Researcher: Which surface does the antibody cover on this target, a PIN domain nuclease from Lentisphaerota?
Target sequence: MIILDTDICIELLRGNKQIIKKRSETEEPIGISFITVGELYYGAAKSVKPEYNTMLVEKFLLTALIFGSSCDSMKRFGQMKAELEKEGLRLADADLLVASIVQSASGTLVTGNTKHFSRIKALPVVNWLR
Starting heavy-chain and light-chain variable domains: VH: EVQLVESGGGLVQPGGSLRLSCATSGYDDDTLSVHWVRQAPGKGLEWVASIRLSNSKTNYNQRFKGRFTISLDKSKRTAYLQMNSLRAEDTAVYYCASFSYSPFAYWGQGTLVTVSS VL: DIQMTQSPSSLSASVGDRVTITCRASQSNSSSNKHVVHWYQQKPGKAPKVLISYNDKLQSGVPSRFSGSGSGTDFTLTISSLQPEDFATYYCQHIWRSAWTFGQGTKVEIK

A model of the two together, with the target as the first chain:
């Protein structure tokens, strides 16, 4: 299961040819977290063409699985946050929620920010932007 | 809009061969692959094969044991299904369909293949 | 590979009835519990038409009386208030690594 982070989804919607090619080569189902859904709608709402960009987001959302929260993903979120704090590391709660959802789904996170997420144990991460 | 037109169906004797064509017009930017799906009279849908547009990678339903071969002519935007060693149970309407990131699978109207003595 | 088992194989219902069609994916060696299922309507002599994609996403132009749900290995198509034009055969479809697998179909007859 491939789960796309928000930055990857934004590049896909902007027509980034490298990202479009990577998606076209992916044989696995593609998912996104509910956090990314909210961030995509936020980006559309604040854009210069909010109605047009909302329509692009909605068309994209028809092509992917949307992952919500579960007791398992929230248990993983709590454990992950506590472990990072013991190591003196901080990630925003939104990033921890994305990571915990990906881990709960036994998925791979696709993000341009691999260094950021590499701090999280047992989270497979791939970067489509390099 | 994607439009798909199948051709090449007809009557063929058992053991014979037939090549189906799927001509497409106006693949949109998010079209990934072309598929063949068949439906025997009064029966359900059965997937046959696919070919990916980006790299011509093929995939087959193992039930056909290499008797069928899918191919792509990118310059003509046409996919083909070569069917060899045909049997009576291969009698069906053969559809081509496109698959894309958009949740639409666009379908042709089908071409009838009849395998009979 | 994944097999898709649809039930019932046929049903008869009255206009206005709630109709539920189920589709079950066989377990595979996959570690993922997220299967992707699509639902099609096929009328006699016509090509199939997508109703629901990605488990629960209603396609443009499809009446809101159609809905999809399910997770893991069990999926349903629901018609909340059956209409005469809903006489058709319905198929679930699983897609995995460009391979398509169809359920055997459910014929819905209006009585």
């Amino acid at each position: 299961m491939i789960i796309l982070d928000t930055d990857i989804c934004i590049e896909l919607l902007r027509g980034n040819k490298q990202i479009i090619k990577k998606r076209s080569e992916t044989e696995e189902p593609i998912g996104i977290s509910f956090i990314t859904v909210g961030e995509l709608y936020y980006g559309a709402a604040k854009s210069v063409k909010p109605e047009y960009n909302t329509m692009l987001v909605e068309k994209f959302l028809l092509t992917a699985l949307i992952f919500g929260s579960s007791c398992d993903s929230m248990k993983r979120f709590g454990q992950m946050k506590a472990e990072l704090e013991k190591e003196g590391l901080r990630l925003a709660d939104a990033d921890l929620l994305v990571a915990s959802i990906v881990q709960s789904a036994s998925g791979t996170l696709v993000t341009g920010n691999t260094k950021h997420f590499s701090r999280i144990k047992a989270l497979p991460v791939v970067n489509w932007l390099r | 809009e994607v439009q798909l037109v199948e051709s090449g169906g007809g009557l063929v004797q058992p053991g014979g061969s037939l090549r189906l064509s799927c001509a497409t017009s106006g693949y949109d930017d998010d079209t990934l692959s072309v598929h063949w799906v068949r439906q025997a009279p009064g029966k359900g849908l059965e997937w046959v094969a696919s070919i990916r547009l980006s790299n011509s990678k093929t995939n087959y339903n193992q039930r056909f044991k290499g008797r069928f071969t899918i191919s792509l002519d990118k310059s003509k935007r046409t996919a083909y299904l070569q069917m060899n060693s045909l049997r009576a149970e291969d009698t069906a309407v053969y559809y081509c369909a496109s698959f894309s990131y958009s949740p639409f699978a666009y379908w042709g109207q089908g071409t009838l293949v009849t395998v009979s003595s | 590979d994944i097999q898709m088992t649809q039930s019932p194989s046929s049903l008869s219902a009255s206009v206005g009835d709630r109709v539920t069609i189920t589709c079950r994916a066989s377990q595979s060696n996959s570690s993922s519990n997220k299967h992707v299922v699509h639902w099609y309507q096929q009328k006699p002599g016509k090509a199939p038409k997508v109703l629901i994609s990605y488990n629960d996403k209603l396609q443009s132009g499809v009446p809101s009386r159609f809905s999809g749900s399910g997770s893991g290995t069990d999926f349903t198509l629901t018609i909340s208030s059956l209409q005469p034009e809903d006489f058709a055969t319905y198929y679930c479809q699983h897609i995995w690594r460009s391979a398509w697998t169809f359920g055997q179909g459910t014929k819905v007859e209006i009585k």

Modeller: It covers a helix end at Arg23 and Ser24, the following acidic loop through Pro29, and a mostly nonpolar stretch from Leu62 to Phe67. Numbering is sequential along each chain, rather than by an antibody scheme. All structures and binding effects here are computed, not measured. Each mutant is compared with the reference, the best design so far.

Researcher: Heavy-chain Tyr101 in CDR-H3 contacts target Arg23, Ser24 and Thr63, hydrogen bonding to the backbone of the first two. Light-chain Arg97 grazes Glu27 and Glu28. What about heavy-chain Tyr101Ser + light-chain Arg97Leu?

Modeller: It is predicted to bind far worse, with no reliable pose. Losing the ring or the positive charge near the acidic loop could be responsible.

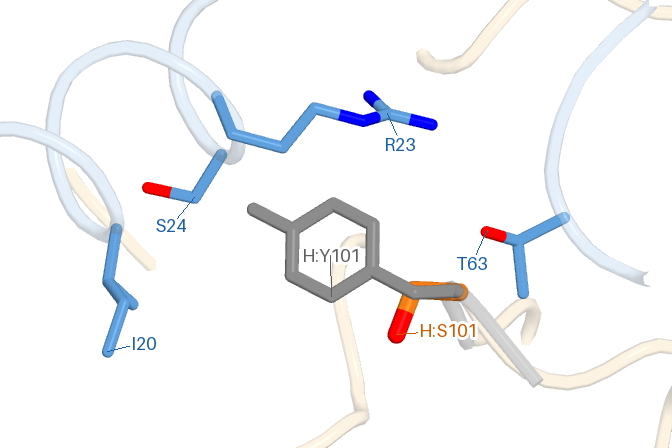
Heavy-chain Tyr101Ser near Ile20, Arg23, Ser24 and Thr63, with the old side chain gray, the new orange and target residues blue. In every panel, a dashed line is a polar contact in that particular model; the discussion ignores those that don't recur across predictions.

Researcher: And light-chain Ser31Asp + Asn33Ser, at CDR-L1 positions without steady contacts?

Modeller: The pair is predicted to be harmless. Ser33 hydrogen bonds to the backbone of target Ala105 and Asp31 brushes Ser106, but these peripheral contacts apparently add little.

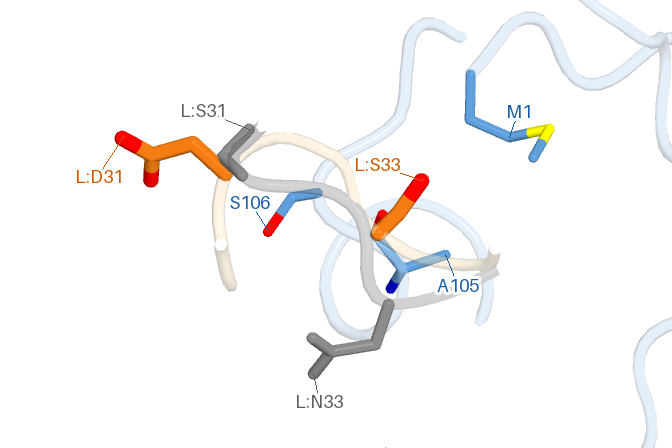
Light-chain Ser31Asp + Asn33Ser near target Met1, Ala105 and Ser106.

Researcher: Light-chain Tyr54 in CDR-L2 lies against target Thr63 and Ala64, bonding to the Thr63 backbone. How does heavy-chain Tyr101Phe + light-chain Tyr54Phe fare?

Modeller: The predicted effect is negative, and the pose is uncertain. Both rings remain, so at least one hydroxyl probably matters.

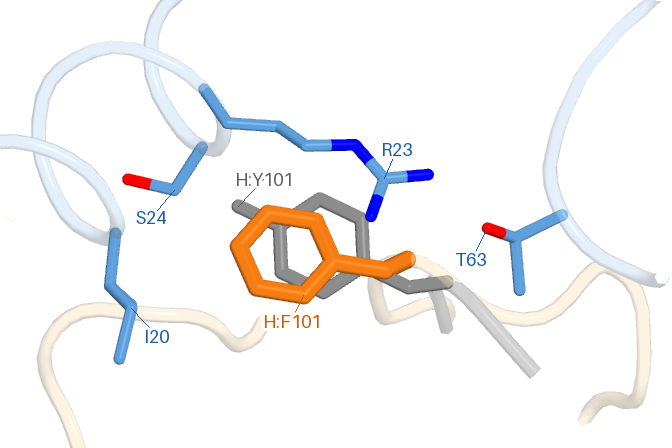
Heavy-chain Tyr101Phe near target Ile20, Arg23, Ser24 and Thr63.

Researcher: What about heavy-chain Ser100Asp + light-chain His35Tyr, where neither original residue steadily touches the target?

Modeller: Predicted binding is about the same. Neither new side chain engages the target, which may explain it, although nearby contacts rearrange.

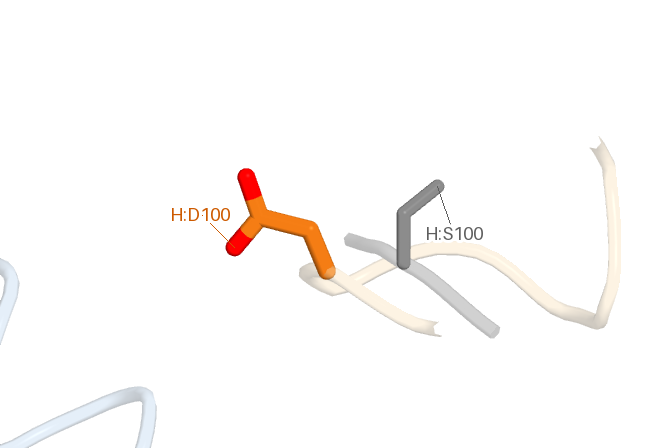
Heavy-chain Ser100Asp, with no target residue close enough to draw.

Researcher: Light-chain Lys57 in CDR-L2 rests against target Leu62. What does light-chain Ser31Asp + Lys57Gly do?

Modeller: This mutant is predicted to bind worse and has no dependable pose. Asp31 is tolerated in the earlier pair, so suspicion falls on losing the lysine, whose long carbon chain can cover a leucine.

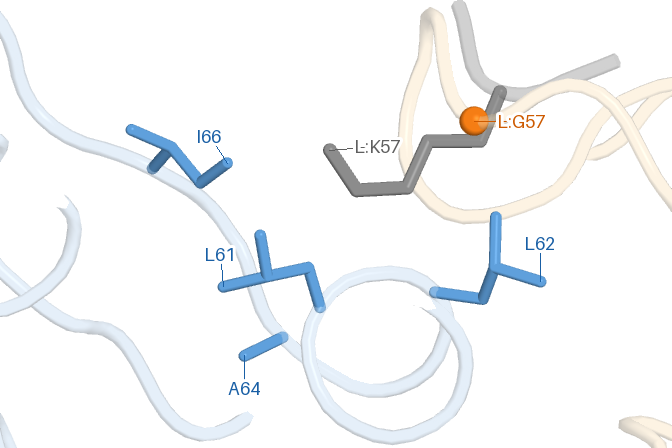
Light-chain Lys57Gly near target Leu61, Leu62, Ala64 and Ile66.

Researcher: And heavy-chain Ser102Glu + light-chain Lys57Ala? Ser102 only skims target Thr63.

Modeller: That is predicted to be harmful, again without a trustworthy pose. Shortening Lys57 is the recurring feature, though a charged glutamate beside Thr63 could also contribute.

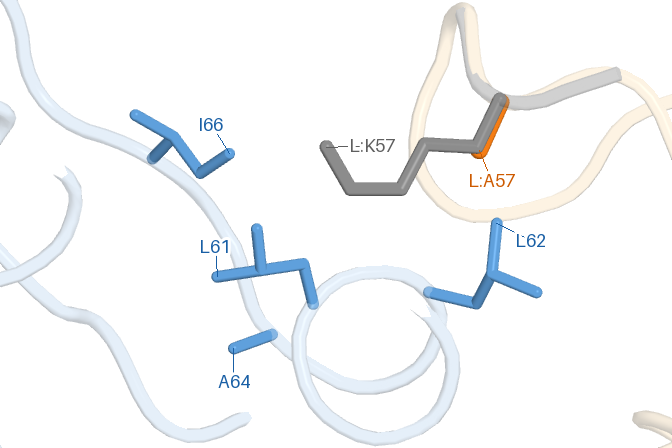
Light-chain Lys57Ala near target Leu61, Leu62, Ala64 and Ile66.

Researcher: What happens with heavy-chain Tyr101Trp alone, replacing the ring beside target Arg23, Ser24 and Thr63?

Modeller: The predicted effect is neutral. Tryptophan contacts Phe60 and Thr63 but gives up the backbone hydrogen bonds, so added nonpolar contact may offset the polar loss.

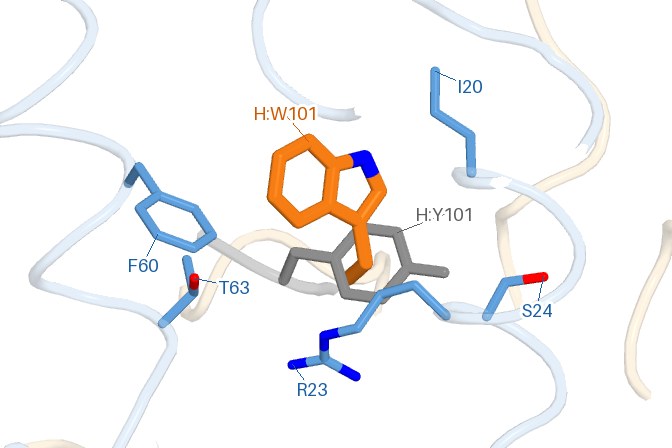
Heavy-chain Tyr101Trp near target Ile20, Arg23, Ser24, Phe60 and Thr63.

Researcher: And heavy-chain Ser102Ile alone, at that light touch with target Thr63?

Modeller: It is predicted to be harmless. Isoleucine sits more fully against Thr63, but heavy-chain Tyr101 loses its bond to Arg23, among other shifts. Gains and losses may cancel.

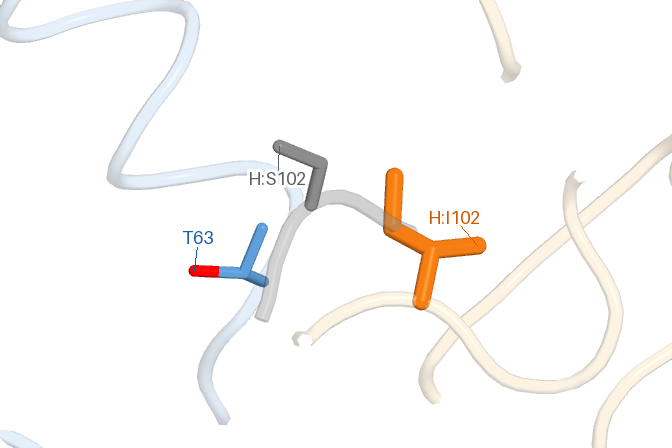
Heavy-chain Ser102Ile beside target Thr63, with the old binder laid onto the new pose.

Researcher: Light-chain Ile95 in CDR-L3 has no steady contact. What does Ile95Tyr do there?

Modeller: It is predicted to bind better and becomes the reference. Tyrosine lies along target Glu27, Glu28 and Pro29 and hydrogen bonds to the Glu27 backbone. Its longer reach and broad ring probably cover loop surface that isoleucine misses.

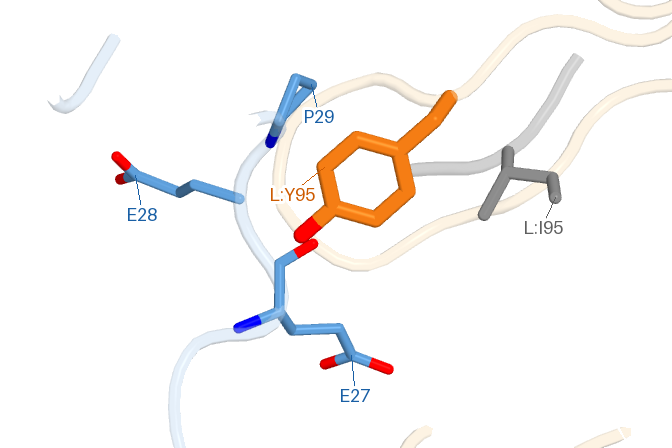
Light-chain Ile95Tyr near target Glu27, Glu28 and Pro29.

Researcher: Heavy-chain Leu32 in CDR-H1 touches target Ser24, while Asn55 in CDR-H2 makes no lasting contact. What about heavy-chain Leu32Gly + Asn55Asp?

Modeller: The predicted effect is positive, and both replacements join the reference. The Gly32 backbone hydrogen bonds to Ser24, while Asp55 stays unengaged. Heavy-chain Ser33 and His35 now bond to target Glu27, and Ser54 to Glu25, though heavy-chain Arg52 and Tyr101 lose some contacts. Removing the leucine may let these polar groups approach, but neither replacement is isolated.

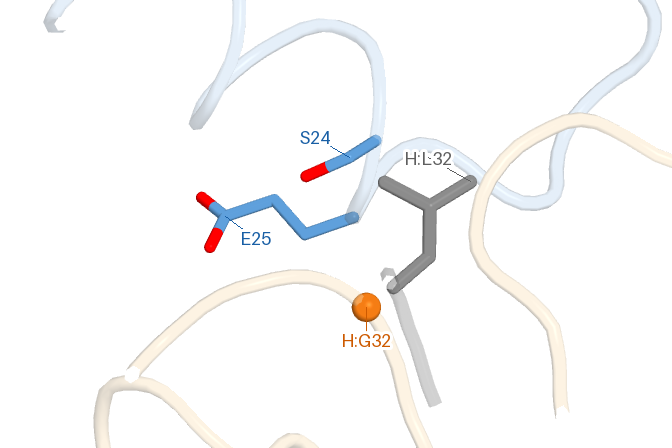
Heavy-chain Leu32Gly near target Ser24 and Glu25, with the old binder laid onto the new pose.

Researcher: Heavy-chain Ser100 now grazes target Arg23 and Ser24. How does Ser100Asn compare?

Modeller: Predicted binding is essentially unchanged. Asparagine only brushes Ser24, apparently exchanging one marginal contact for another.

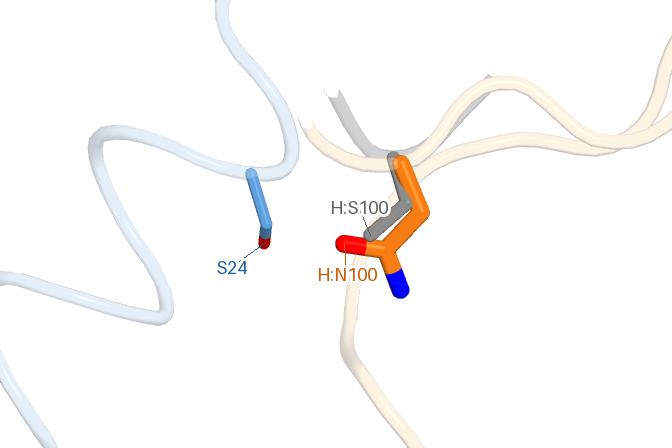
Heavy-chain Ser100Asn beside target Ser24.

Researcher: And light-chain Ser53Asn, at a framework position just reaching target Leu62?

Modeller: The replacement is predicted to be harmless. Asparagine keeps that faint touch. Heavy-chain Gly32 loses its bond to Ser24, suggesting that this bond is dispensable.

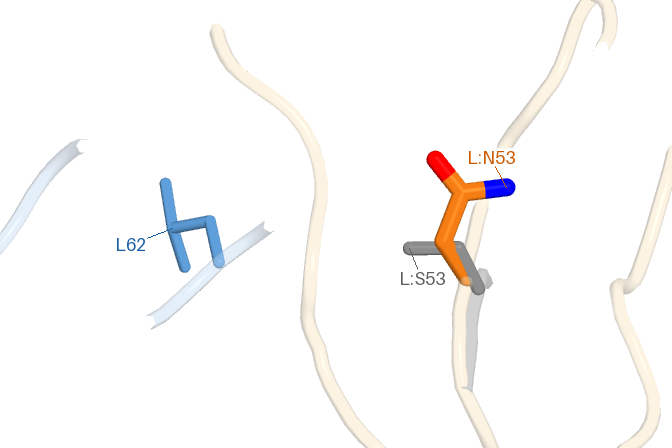
Light-chain Ser53Asn beside target Leu62.

Researcher: Light-chain Tyr95 covers target Glu27, Glu28 and Pro29. What is the effect of Tyr95Ala?

Modeller: It is predicted to bind far worse. Alanine scarcely reaches Pro29, the pose shifts, and heavy-chain Ser33 and His35 lose their bonds to Glu27. The ring probably helps hold the loop where the heavy chain can grip it.

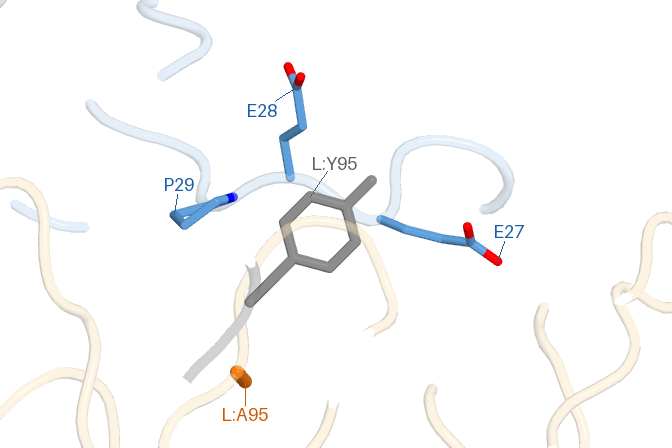
Light-chain Tyr95Ala near target Glu27, Glu28 and Pro29.

Researcher: What about light-chain Lys34Gln + Tyr95Asn, changing that ring and a CDR-L1 contact with target Phe67?

Modeller: The predicted effect is negative. Gln34 contacts Leu65 and Phe67, and light-chain Tyr54 gains hydrogen bonds, but Asn95 only skims the loop. Given the alanine result, the missing ring is the likelier cause.

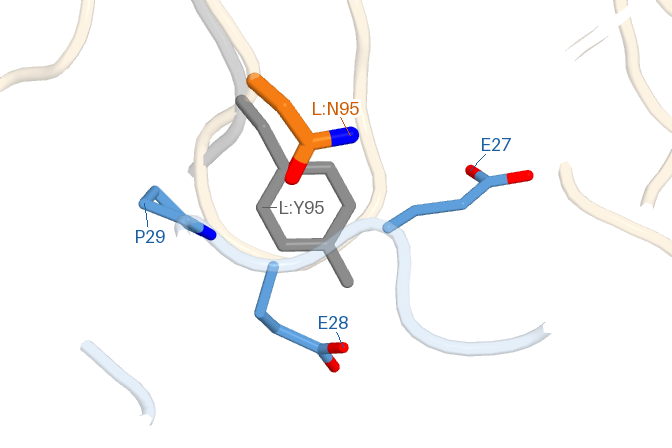
Light-chain Tyr95Asn near target Glu27, Glu28 and Pro29.

Researcher: In this reference, heavy-chain Tyr101 rests against target Arg23 and Ser102 has no steady partner. What does heavy-chain Tyr101Trp + Ser102Ile give?

Modeller: The pair is predicted to be helpful and is carried into the reference. Trp101 nestles among target Leu12, Ile20, Arg23, Ser24, Phe60 and Thr63, hydrogen bonding to Ser24 and, through its own backbone, to Arg23. Ile102 meets Thr63, and heavy-chain Ser100 and light-chain Tyr54 gain hydrogen bonds. The large indole seems to fill a mostly nonpolar hollow. Each replacement alone is neutral in the starting design, so the gain could reflect their cooperation, the intervening changes, or both.

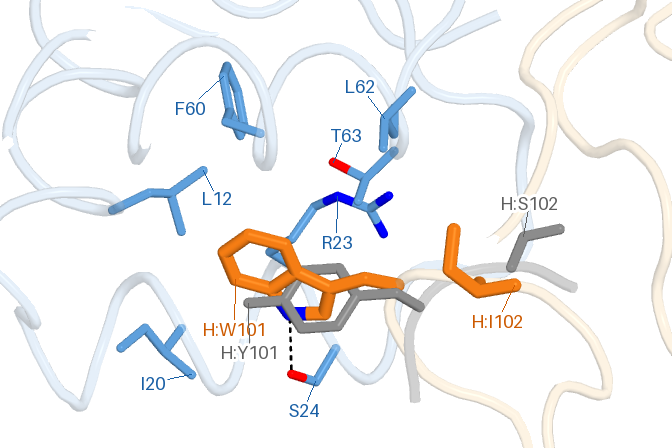
Heavy-chain Tyr101Trp + Ser102Ile near target Leu12, Ile20, Arg23, Ser24, Phe60, Leu62 and Thr63.

Researcher: Heavy-chain Phe99 lies against target Thr26 and Glu27, and light-chain Trp100 both touches and hydrogen bonds to Glu27. What about heavy-chain Phe99Asp + light-chain Trp100Tyr?

Modeller: This mutant is predicted to bind far worse. Neither new residue holds a contact, the pose moves, and heavy-chain Ser33 and His35 release Glu27. The original rings probably enclose that glutamate, and aspartate may also repel it.

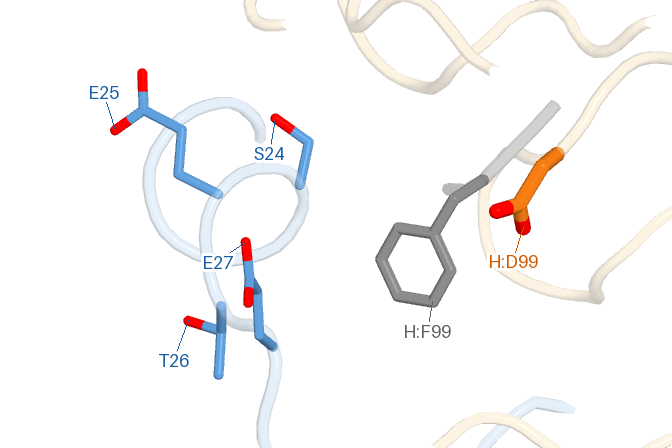
Heavy-chain Phe99Asp near target Ser24, Glu25, Thr26 and Glu27.

Researcher: And heavy-chain Ser54Thr + light-chain Trp100Tyr, where the original residues bond to target Glu25 and Glu27 respectively?

Modeller: The predicted effect is strongly negative. Both hydrogen bonds survive and Thr54 adds contact with Lys21 and Glu25. However, Tyr100 lacks tryptophan's close fit against Glu27, and heavy-chain Ser33 and His35 again let go, with Lys57 and Asn59 of that chain engaging Glu27 instead. Trp100Tyr is the shared suspect in these two mutants, though it never appears alone.

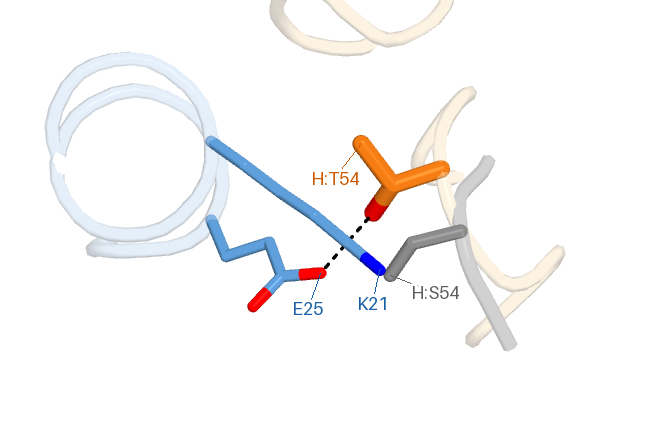
Heavy-chain Ser54Thr near target Lys21 and Glu25.

Researcher: Which design is best overall?

Modeller: The one with heavy-chain Leu32Gly + Asn55Asp + Tyr101Trp + Ser102Ile and light-chain Ile95Tyr. It is predicted to bind far better than the start, with a confidently modelled interface.
Final sequences: VH: EVQLVESGGGLVQPGGSLRLSCATSGYDDDTGSVHWVRQAPGKGLEWVASIRLSDSKTNYNQRFKGRFTISLDKSKRTAYLQMNSLRAEDTAVYYCASFSWIPFAYWGQGTLVTVSS VL: DIQMTQSPSSLSASVGDRVTITCRASQSNSSSNKHVVHWYQQKPGKAPKVLISYNDKLQSGVPSRFSGSGSGTDFTLTISSLQPEDFATYYCQHYWRSAWTFGQGTKVEIK

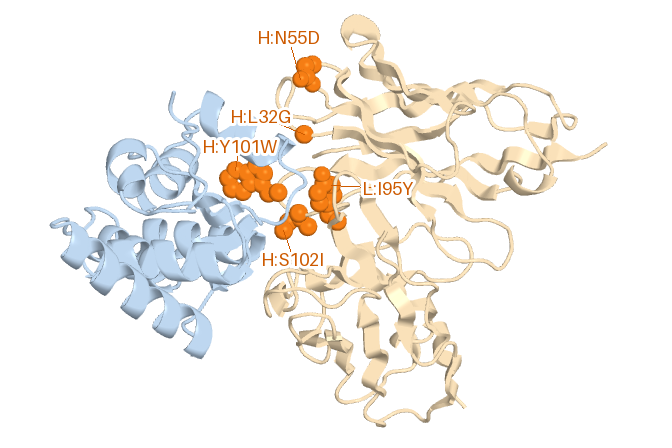
The final complex, with the target pale blue, the binder pale orange and side chains that differ from the start as orange spheres.

Researcher: What does this target want from a binder?

Modeller: At the acidic loop, the predictions favor aromatic cover with well-placed hydrogen bond donors. Light-chain Tyr95 and Trp100 and heavy-chain Phe99 surround target Glu27, while heavy-chain Ser33 and His35 bond to it and Ser54 bonds to Glu25. Glycine at heavy-chain position 32 may leave room for this arrangement.

Between the helices, they favor heavy-chain Trp101 reaching toward target Leu12, Ile20 and Phe60, together with nonpolar Ile102 against Thr63. Alongside, they favor keeping light-chain Tyr54 bonded to Arg23 and the Thr63 backbone, and the long light-chain Lys57 across Leu61, Leu62 and Ile66.

They argue most directly against small side chains at light-chain position 95. On evidence from paired replacements, they also discourage shrinking heavy-chain position 101 or light-chain positions 57 and 100, removing both hydroxyls from the starting contact tyrosines, and putting an acid at heavy-chain position 99. Small polar swaps at the rim leave predicted binding largely unchanged.